# Design review: a two-helix minibinder against Immunity protein 50

The target is Immunity protein 50 from Streptomyces.

Target sequence: MQIKCETWVPSHETRMLDLADIPLVYRDAKESASPTFTWNDLGDEVLIVVVGDDYSTVTLMREDTFYNLAISDSVDMREIQVSGDIAMWPEGQVLPRELGLEVLLRVPDVESLVREYRWEEQ

Starting binder: NALATLYQSAFPFKFFLTGFIEAVEKVVVQGSDDWDEVEAKGKLAVKAGKKLIKAEKDFIAELKKKQ

Co-folded model of the target and the binder:
């Protein structure tokens, strides 16, 4: 199983990572490069993790619908960097940095992720 | 919050559209024969685009409610 690691700043670069490499690469990732980690990006279910210096976000696409992992109901808006762009994100869906890694390491078990975490449709 | 949905839906569209364009480049410019990647990324970009269009419509509807 491989994870696609992309950095978007200063230019778009792509690496394929084996499972054993993911924790080190994830923890070394810098927001200045706008890193994303993607599982199964050619498939029917796709998981995308955006990594900032002190935050992460998790997006799951399944059954033609996109969901974000949420840790609270807060709808206050926060600026984050997503794939090289500034985006406004609900604060309740801006996660601790390490939660993104925890989720990423649980692929391909999407059913456990759906069962154990709270998902909000985009 | 319709505005949040608009921002959030633009991200997957950019992501998959970029991937589709790169897949096409591998075939057209670099001589790859991986048409399955082109088709898969194209389908994902279309799904994300449909979500973006819905988010735009919902945002406009929310603006009209607040008049």
């Amino acid at each position: 199983m491989q994870i696609k690691c992309e950095t978007w700043v200063p230019s778009h670069e792509t690496r394929m990572l084996d499972l054993a490499d993911i924790p080190l690469v994830y923890r070394d990732a810098k927001e200045s490069a706008s890193p994303t980690f993607t599982w199964n990006d050619l498939g029917d279910e796709v998981l995308i993790v955006v990594v900032g210096d002190d935050y992460s976000t998790v997006t799951l696409m399944r059954e033609d619908t996109f969901y974000n992992l949420a840790i609270s109901d807060s709808v206050d808006m926060r600026e984050i960097q997503v794939s090289g762009d500034i985006a406004m994100w609900p604060e309740g869906q801006v996660l601790p940095r390490e939660l993104g890694l925890e989720v990423l390491l649980r692929v391909p078990d999407v059913e456990s992720l759906v069962r154990e975490y709270r998902w909000e449709e985009q | 919050n319709a505005l949040a949905t608009l921002y959030q839906s633009a991200f997957p569209f950019k992501f998959f559209l970029t991937g589709f364009i790169e897949a096409v480049e591998k075939v057209v410019v670099q001589g790859s024969d991986d048409w399955d990647e082109v088709e898969a990324k194209g389908k994902l970009a279309v799904k994300a685009g449909k979500k973006l269009i819905k988010a735009e419509k919902d945002f406009i509807a929310e603006l009209k409610k607040k008049q």

No binding measurement informs this review: structures and outcomes alike are computed.

## 1. E22T and A48L

The first candidate carried two substitutions in the starting design, which served as the template: E22T on helix 1 and A48L on helix 2. It ranked worse than the template, which was therefore kept. Binder Glu22 had formed a hydrogen bond with the target's His12, while Ala48 had only grazed the target's Phe66. Neither Thr22 nor Leu48 settled into a position the model was sure of. Thr is shorter than Glu and carries no charge, which may have cost the His12 contact, but the two changes came together and their effects cannot be separated.

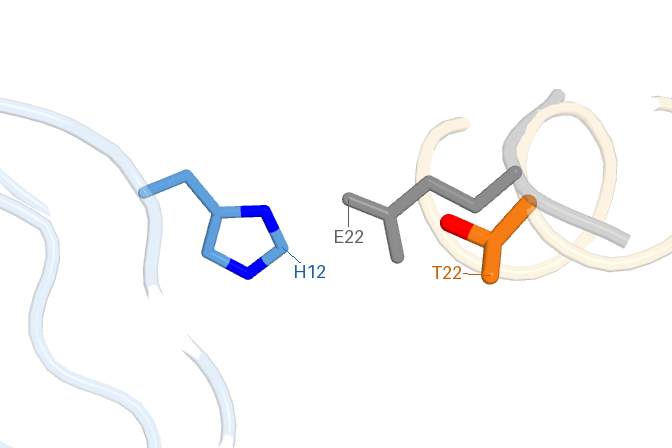
Close-up of E22T beside the target's His12, with the old side chain in gray, the new one in orange and the target in blue. Dashes in these pictures mark polar contacts in a single prediction; the description keeps to bonds found in a majority of the models.

## 2. L44F

Here a single substitution, L44F, was made on helix 2 of the binder. The candidate was level with the template by the score, so the template did not change. Leu44 had rested against the target's Met61. Phe44 kept that contact and added Leu42 and Gly43, and two neighbors shifted slightly: binder Phe16 now touched Met61, and Ala48 touched Phe66. The larger aromatic ring probably accounts for the wider reach, yet the extra contact brought no predicted gain.

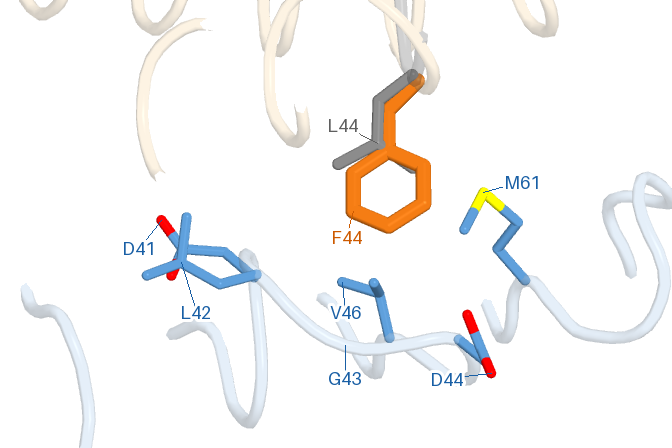
Close-up of L44F among the target's Leu42, Gly43, Val46 and Met61.

## 3. Q8E

This candidate carried Q8E, near the start of helix 1. It came out neither ahead nor behind in the prediction, and the template stayed in place. Gln8 had lain against the target's Trp89 and Gln122 and formed a hydrogen bond with Gln93. Glu8 kept the first two neighbors, added Pro90, and exchanged the Gln93 bond for one with Asn68. Both side chains are polar and similar in size, which likely explains why one hydrogen bond could stand in for another. Elsewhere, binder Leu44 picked up a contact with Leu42.

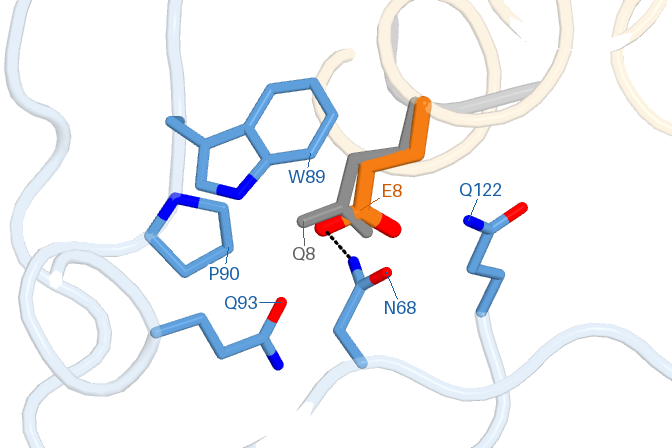
Close-up of Q8E with the target's Asn68, Trp89, Pro90, Gln93 and Gln122.

## 4. T18I and E22Q

Two substitutions on helix 1 were tried together, T18I and E22Q. The candidate's rank was about that of the template, which was retained. In the template, binder Thr18 touched the target's Trp8 and His12, and Glu22 formed its hydrogen bond with His12. The model could not place either new side chain with confidence, so the contacts say little about the result. At most, the pair suggests that this end of the helix was not decisive for the predicted binding of the starting design.

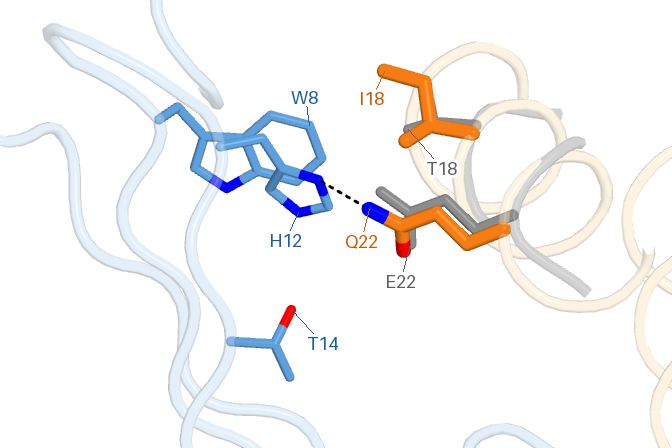
Close-up of T18I and E22Q near the target's Trp8, His12 and Thr14.

## 5. Y7W

The substitution was Y7W, on the first turns of helix 1. By the score the candidate was neither superior nor inferior, and the template carried on unchanged. Tyr7 had sat against the target's Ala87 and Met88. Trp7 is also aromatic but bulkier, and its position was uncertain in the model. The extra size may have made it harder to settle, though that is only an inference; the contacts do not show why the ranking held steady.

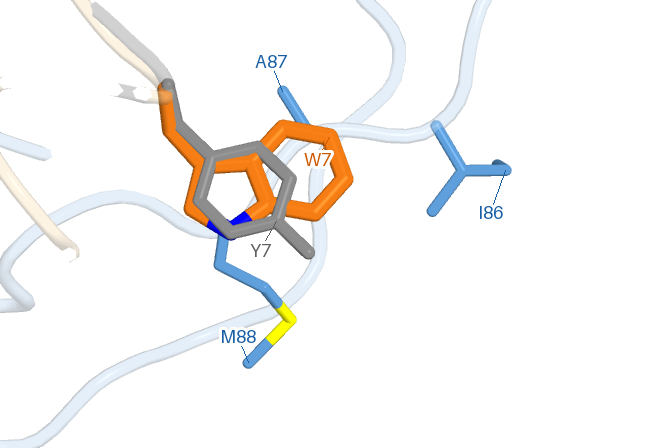
Close-up of Y7W beside the target's Ile86, Ala87 and Met88.

## 6. Q8N

Position 8 on helix 1 was revisited with Q8N. The outcome was computed to be neutral, and the template was kept again. Asn8 still lay against the target's Trp89 and Gln122, but its hydrogen bond went to Asn68 instead of Gln93. Around it, binder Phe11 gained contact with Trp89, and Ala48 with Phe66. Asn is shorter than Gln but carries the same polar group, which probably let it find a different polar partner on the target at no predicted cost.

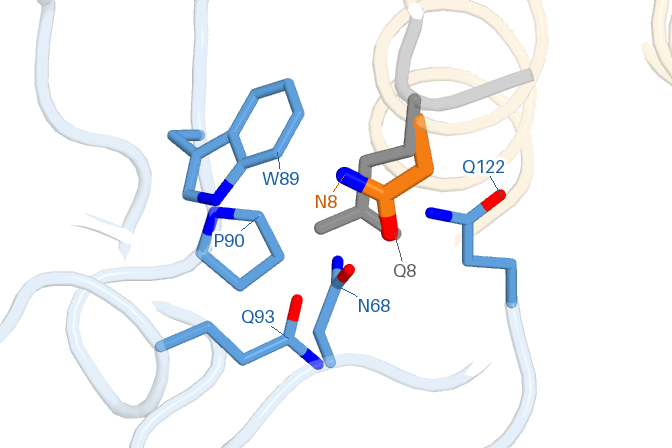
Close-up of Q8N with the target's Asn68, Trp89, Pro90, Gln93 and Gln122.

## 7. L44F and K47R

This candidate paired two helix 2 substitutions, L44F and K47R. It ranked about the same as the template, which remained in use. Leu44 had touched the target's Met61, and Lys47 had formed a salt bridge with Asp64. In the candidate, neither Phe44 nor Arg47 had a well-defined position. Arg keeps the positive charge of Lys, so attraction to Asp64 may have persisted, but the model does not show a settled bridge. The flat result cannot be assigned to either change.

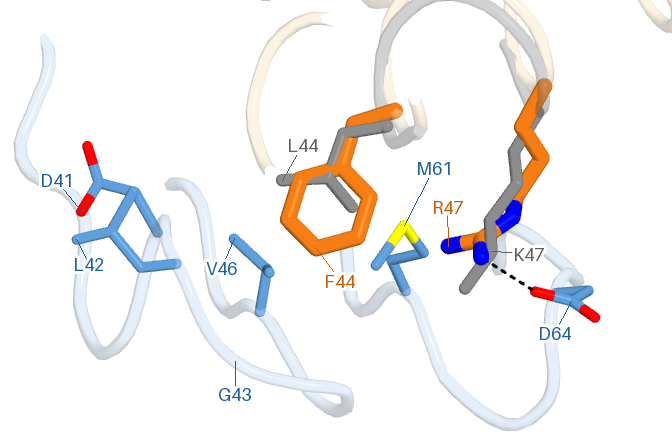
Close-up of L44F and K47R near the target's Leu42, Gly43, Met61 and Asp64.

## 8. E22K

The substitution E22K reversed the charge at position 22 of helix 1. The candidate was an equally good predicted binder, no more and no less, and the template stood. Glu22's hydrogen bond to the target's His12 disappeared, but the longer Lys22 still rested against that same residue. That remaining contact may have offset the lost bond. In this template, at least, a negative charge at position 22 did not appear to be essential.

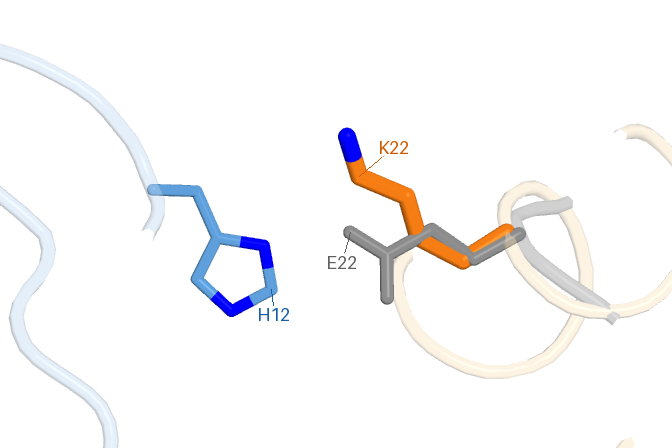
Close-up of E22K against the target's His12.

## 9. P12T

In this candidate, P12T replaced a proline within helix 1. It ranked far better than the template and took its place, so Thr12 was carried forward. Pro12 had touched only the target's Phe66. Thr12 kept that contact and added a hydrogen bond to Gln122, which a proline side chain, having no polar group, cannot make. That bond is a plausible part of the gain. Nearby, binder Leu3 reached Met77 and Gln8 formed a hydrogen bond with Asn68, while Phe15 lost its contact with Glu6.

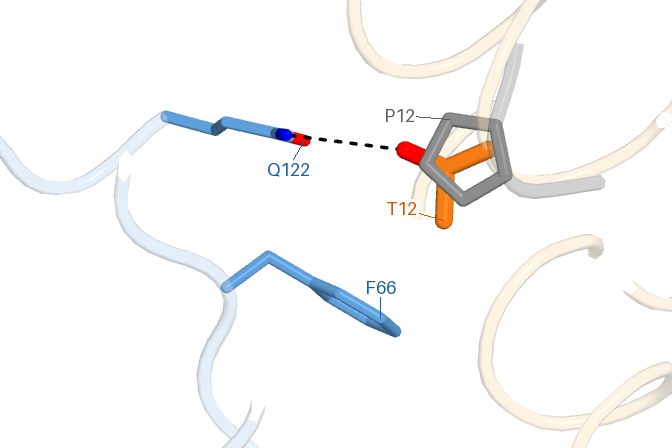
Close-up of P12T between the target's Phe66 and Gln122.

## 10. E22W and K51A

Two substitutions were made on the new template, E22W on helix 1 and K51A on helix 2. The candidate was inferior by the score, and the template was retained. Glu22 now formed a salt bridge with the target's Lys4 as well as its hydrogen bond to His12, despite the like charge of Glu6 nearby. Trp22 held on to His12 but, being uncharged, could not keep the salt bridge. Ala51 lost Lys51's contacts with Phe66 and Gln122, including a hydrogen bond to the latter's backbone. Contacts from binder Leu3 and Ala4 to Met77 also vanished. Which substitution did more harm is unknown.

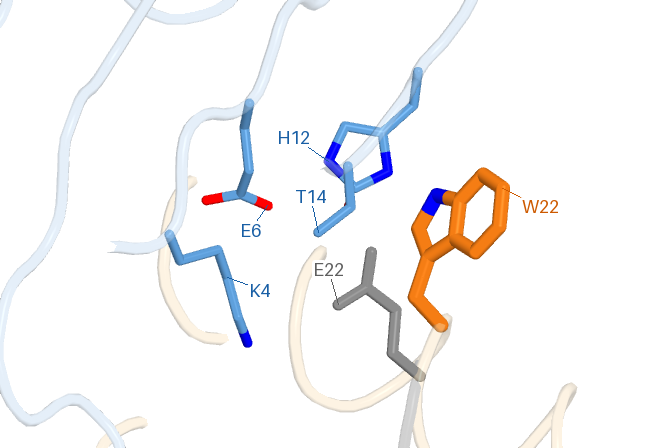
Close-up of E22W with the target's Lys4, Glu6, His12 and Thr14.

## 11. Q30E

The substitution was Q30E, toward the far end of helix 1. The candidate drew level with the template in the prediction, and the template was left as it was. Neither Gln30 nor Glu30 had a lasting contact with the target, and no other contact changed. With no target residue nearby, the added negative charge probably had little to act on.

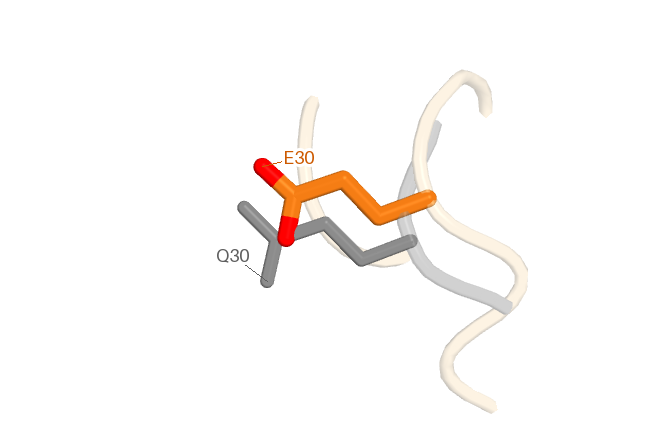
Close-up of Q30E, where no target residue lies close enough to be drawn.

## 12. A4L and F15I

This candidate combined A4L and F15I, both on helix 1. It came out far ahead in the prediction, and both substitutions entered the template. Ala4 had touched the target's Met77 and Pro90; Leu4 kept those and added Met88 and Trp89, as its larger greasy side chain might be expected to do. Phe15 had lain against Thr38 and Ile48, whereas the smaller Ile15 rested on Trp8. The contacts make the appeal of Leu4 easier to see, but the pair was never split, so neither change can claim the improvement.

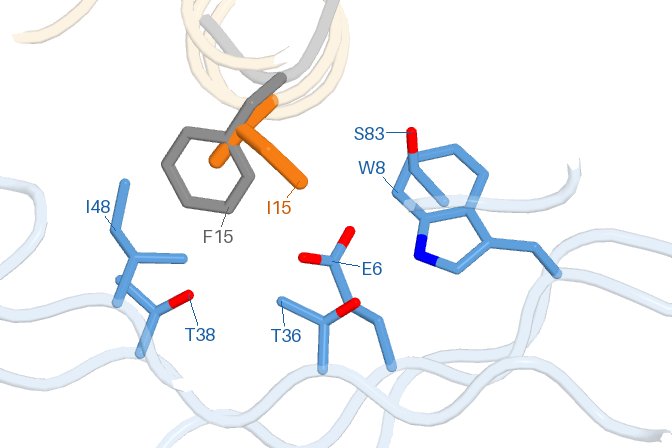
Close-up of F15I, one of the two substitutions, near the target's Trp8, Thr38 and Ile48.

## 13. Y7F

Position 7 came up again, this time as Y7F. The candidate ranked far worse, and Tyr7 stayed in the template. Tyr7 had touched the target's Ala87 and Met88; Phe7 kept no steady contact with the target. Binder Leu3 also lost Met77, and Leu4 lost Met77 and Met88. The substitution removes only a hydroxyl, which had no listed hydrogen bond, so the contacts show what was lost but not why so small a change had such a large effect.

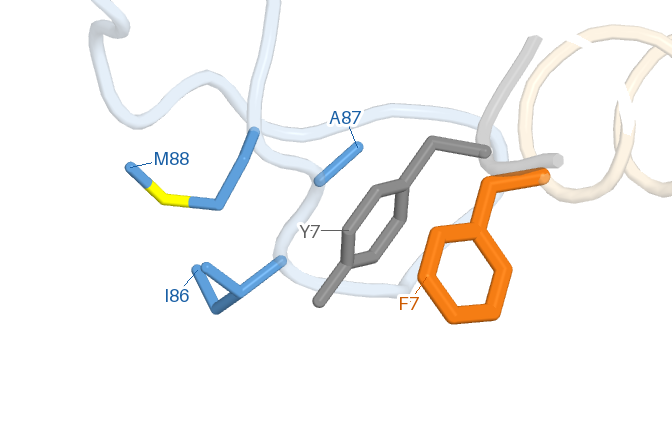
Close-up of Y7F beside the target's Ile86, Ala87 and Met88.

## 14. K14I

The single substitution K14I fell in the middle of the helix 1 contact face. It was computed to be strongly unfavorable, and the template kept its lysine. Lys14 had formed a salt bridge with the target's Asp85, a hydrogen bond to the backbone of Ser83, and contacts with Trp8 and Ser83. Ile14 retained only Trp8. An uncharged side chain cannot pair with Asp85, which likely explains part of the loss. Contacts near the start of the helix changed too: Leu4 lost Met77 and Met88, while Tyr7 gained a hydrogen bond to the backbone of Met88.

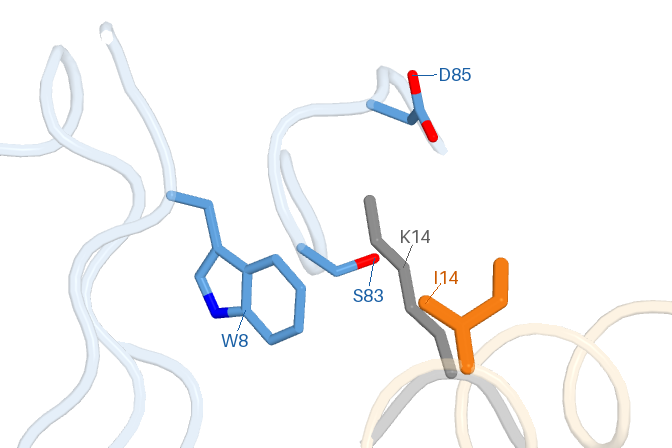
Close-up of K14I with the target's Trp8, Ser83 and Asp85.

## 15. T12S

Position 12 on helix 1 was tested once more, with T12S. The candidate was a far poorer predicted binder, and Thr12 was kept. Ser12 still touched the target's Phe66 but lost the hydrogen bond to Gln122. Because Ser also has a hydroxyl, polarity alone does not explain this; the smaller side chain may have settled less well. Leu3 and Leu4 also lost Met77, and Leu4 lost Met88, much as in the K14I candidate.

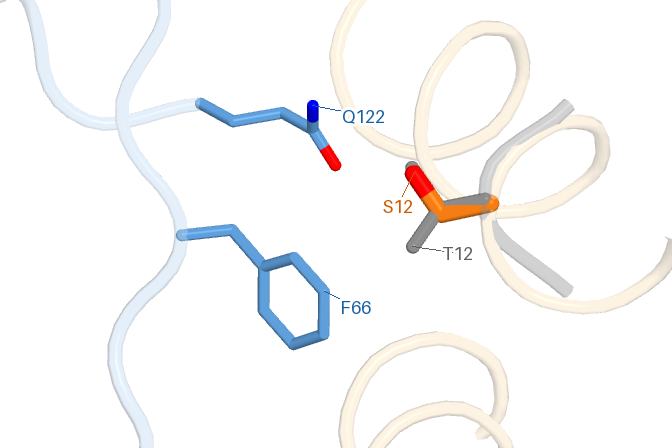
Close-up of T12S between the target's Phe66 and Gln122.

## 16. S9D

The substitution S9D was made early in helix 1. The candidate ranked better than the template and replaced it, so Asp9 was carried forward. Ser9 had made only marginal contact with the target's Gln122, whereas Asp9 formed a hydrogen bond with it. The backbone of binder Gln8 also gained a hydrogen bond to Gln122, although Gln8 gave up its bond to Asn68, and Leu44 touched Gly43. The longer, charged side chain probably suits the polar Gln122 better than Ser did.

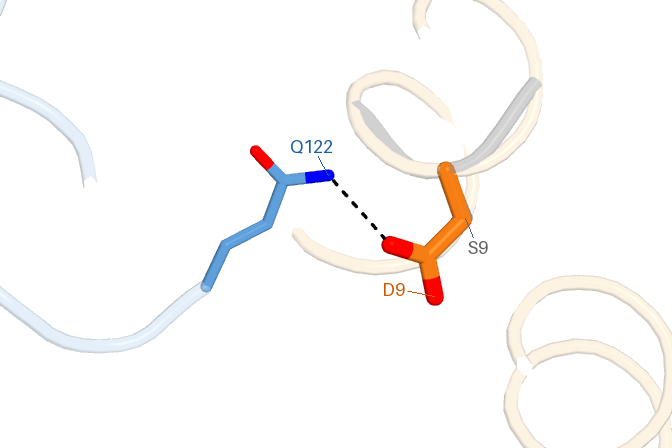
Close-up of S9D beside the target's Gln122.

## 17. E22M

Position 22 of helix 1 was changed once more, by E22M. The candidate was far inferior by the score, and the template held. Glu22 had formed a salt bridge with the target's Lys4 and a hydrogen bond with Thr14. Met22, uncharged, could replace neither and lay against His12 instead. Losing the charge pairing is a likely contributor. Binder Leu4 also lost Met77, Met88 and Trp89, so the disturbance reached well beyond position 22.

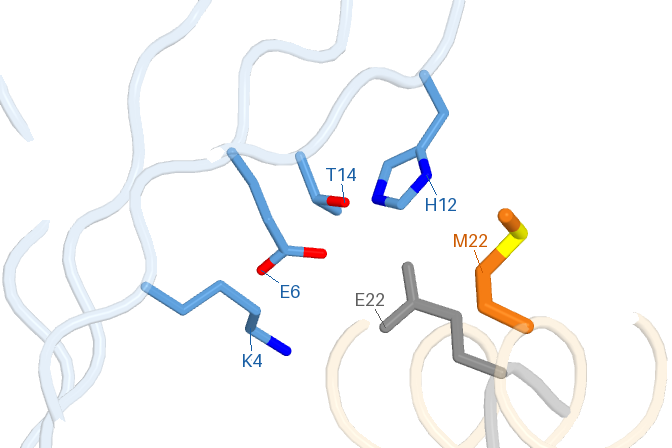
Close-up of E22M with the target's Lys4, Glu6, His12 and Thr14.

## 18. F11A and K14L

The last candidate joined two helix 1 substitutions, F11A and K14L. It ranked worse than the template, which was left unchanged. Phe11 had touched the target's Ile48, Val50, Val82, Ser83 and Trp89; the much smaller Ala11 kept only Val82 and Trp89. Leu14 held Ser83 but lost Trp8, the hydrogen bond to Ser83's backbone and the salt bridge with Asp85. Lost greasy surface and lost charge pairing probably both hurt, in proportions this pair cannot reveal.

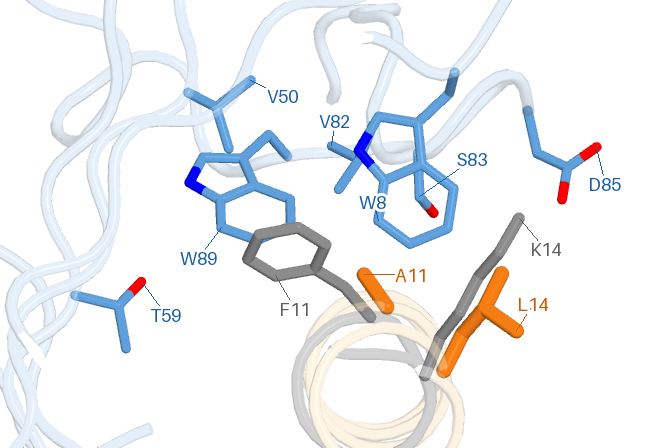
Close-up of F11A and K14L near the target's Val50, Val82, Ser83, Asp85 and Trp89.

## The best design and what this target wants

The best design was the candidate from the S9D trial, which combined A4L, S9D, P12T and F15I. It ranked far better than the starting binder.

Best design: NALLTLYQDAFTFKIFLTGFIEAVEKVVVQGSDDWDEVEAKGKLAVKAGKKLIKAEKDFIAELKKKQ

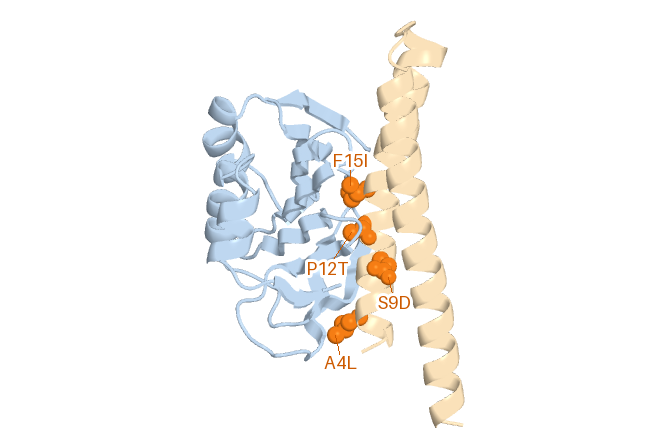
The whole complex, with the target in pale blue, the binder in pale orange and the side chains that differ from the start as orange spheres.

The predictions favor a helix 1 that carries most of the interface. At its start, a greasy Leu4 suits the target's Met77, Met88, Trp89 and Pro90, with Ile15 further along against Trp8 and Ile48, though these two were only tested together. Phe11 fills a largely greasy patch around Ile48, Val50 and Val82; shrinking it looked harmful, but only alongside a change at position 14.

Around the target's Gln122, small polar or charged side chains are favored: Thr12 over both Pro and Ser, and Asp9 over Ser. Position 8 tolerated Gln, Glu and Asn alike in the starting design.

Charge matters in places. Lys14 should stay, facing Asp85: Ile was far worse alone, and Leu was worse in a pair. Glu22 is best kept opposite Lys4, since Met was far worse in the later template, even though Lys, and Gln alongside T18I, were neutral in the starting one. Tyr7 is also the safer choice: Trp was neutral early on, but Phe later ranked far worse.

On helix 2, Leu44 gained nothing from becoming Phe. Lys47, facing Asp64, and Lys51, near Gln122, have sensible contacts, but neither was tested alone. What to avoid, on this evidence, is trading the charged side chains at positions 14 and 22 for greasy ones, or assuming that a near-identical residue at 7 or 12 will do the same job.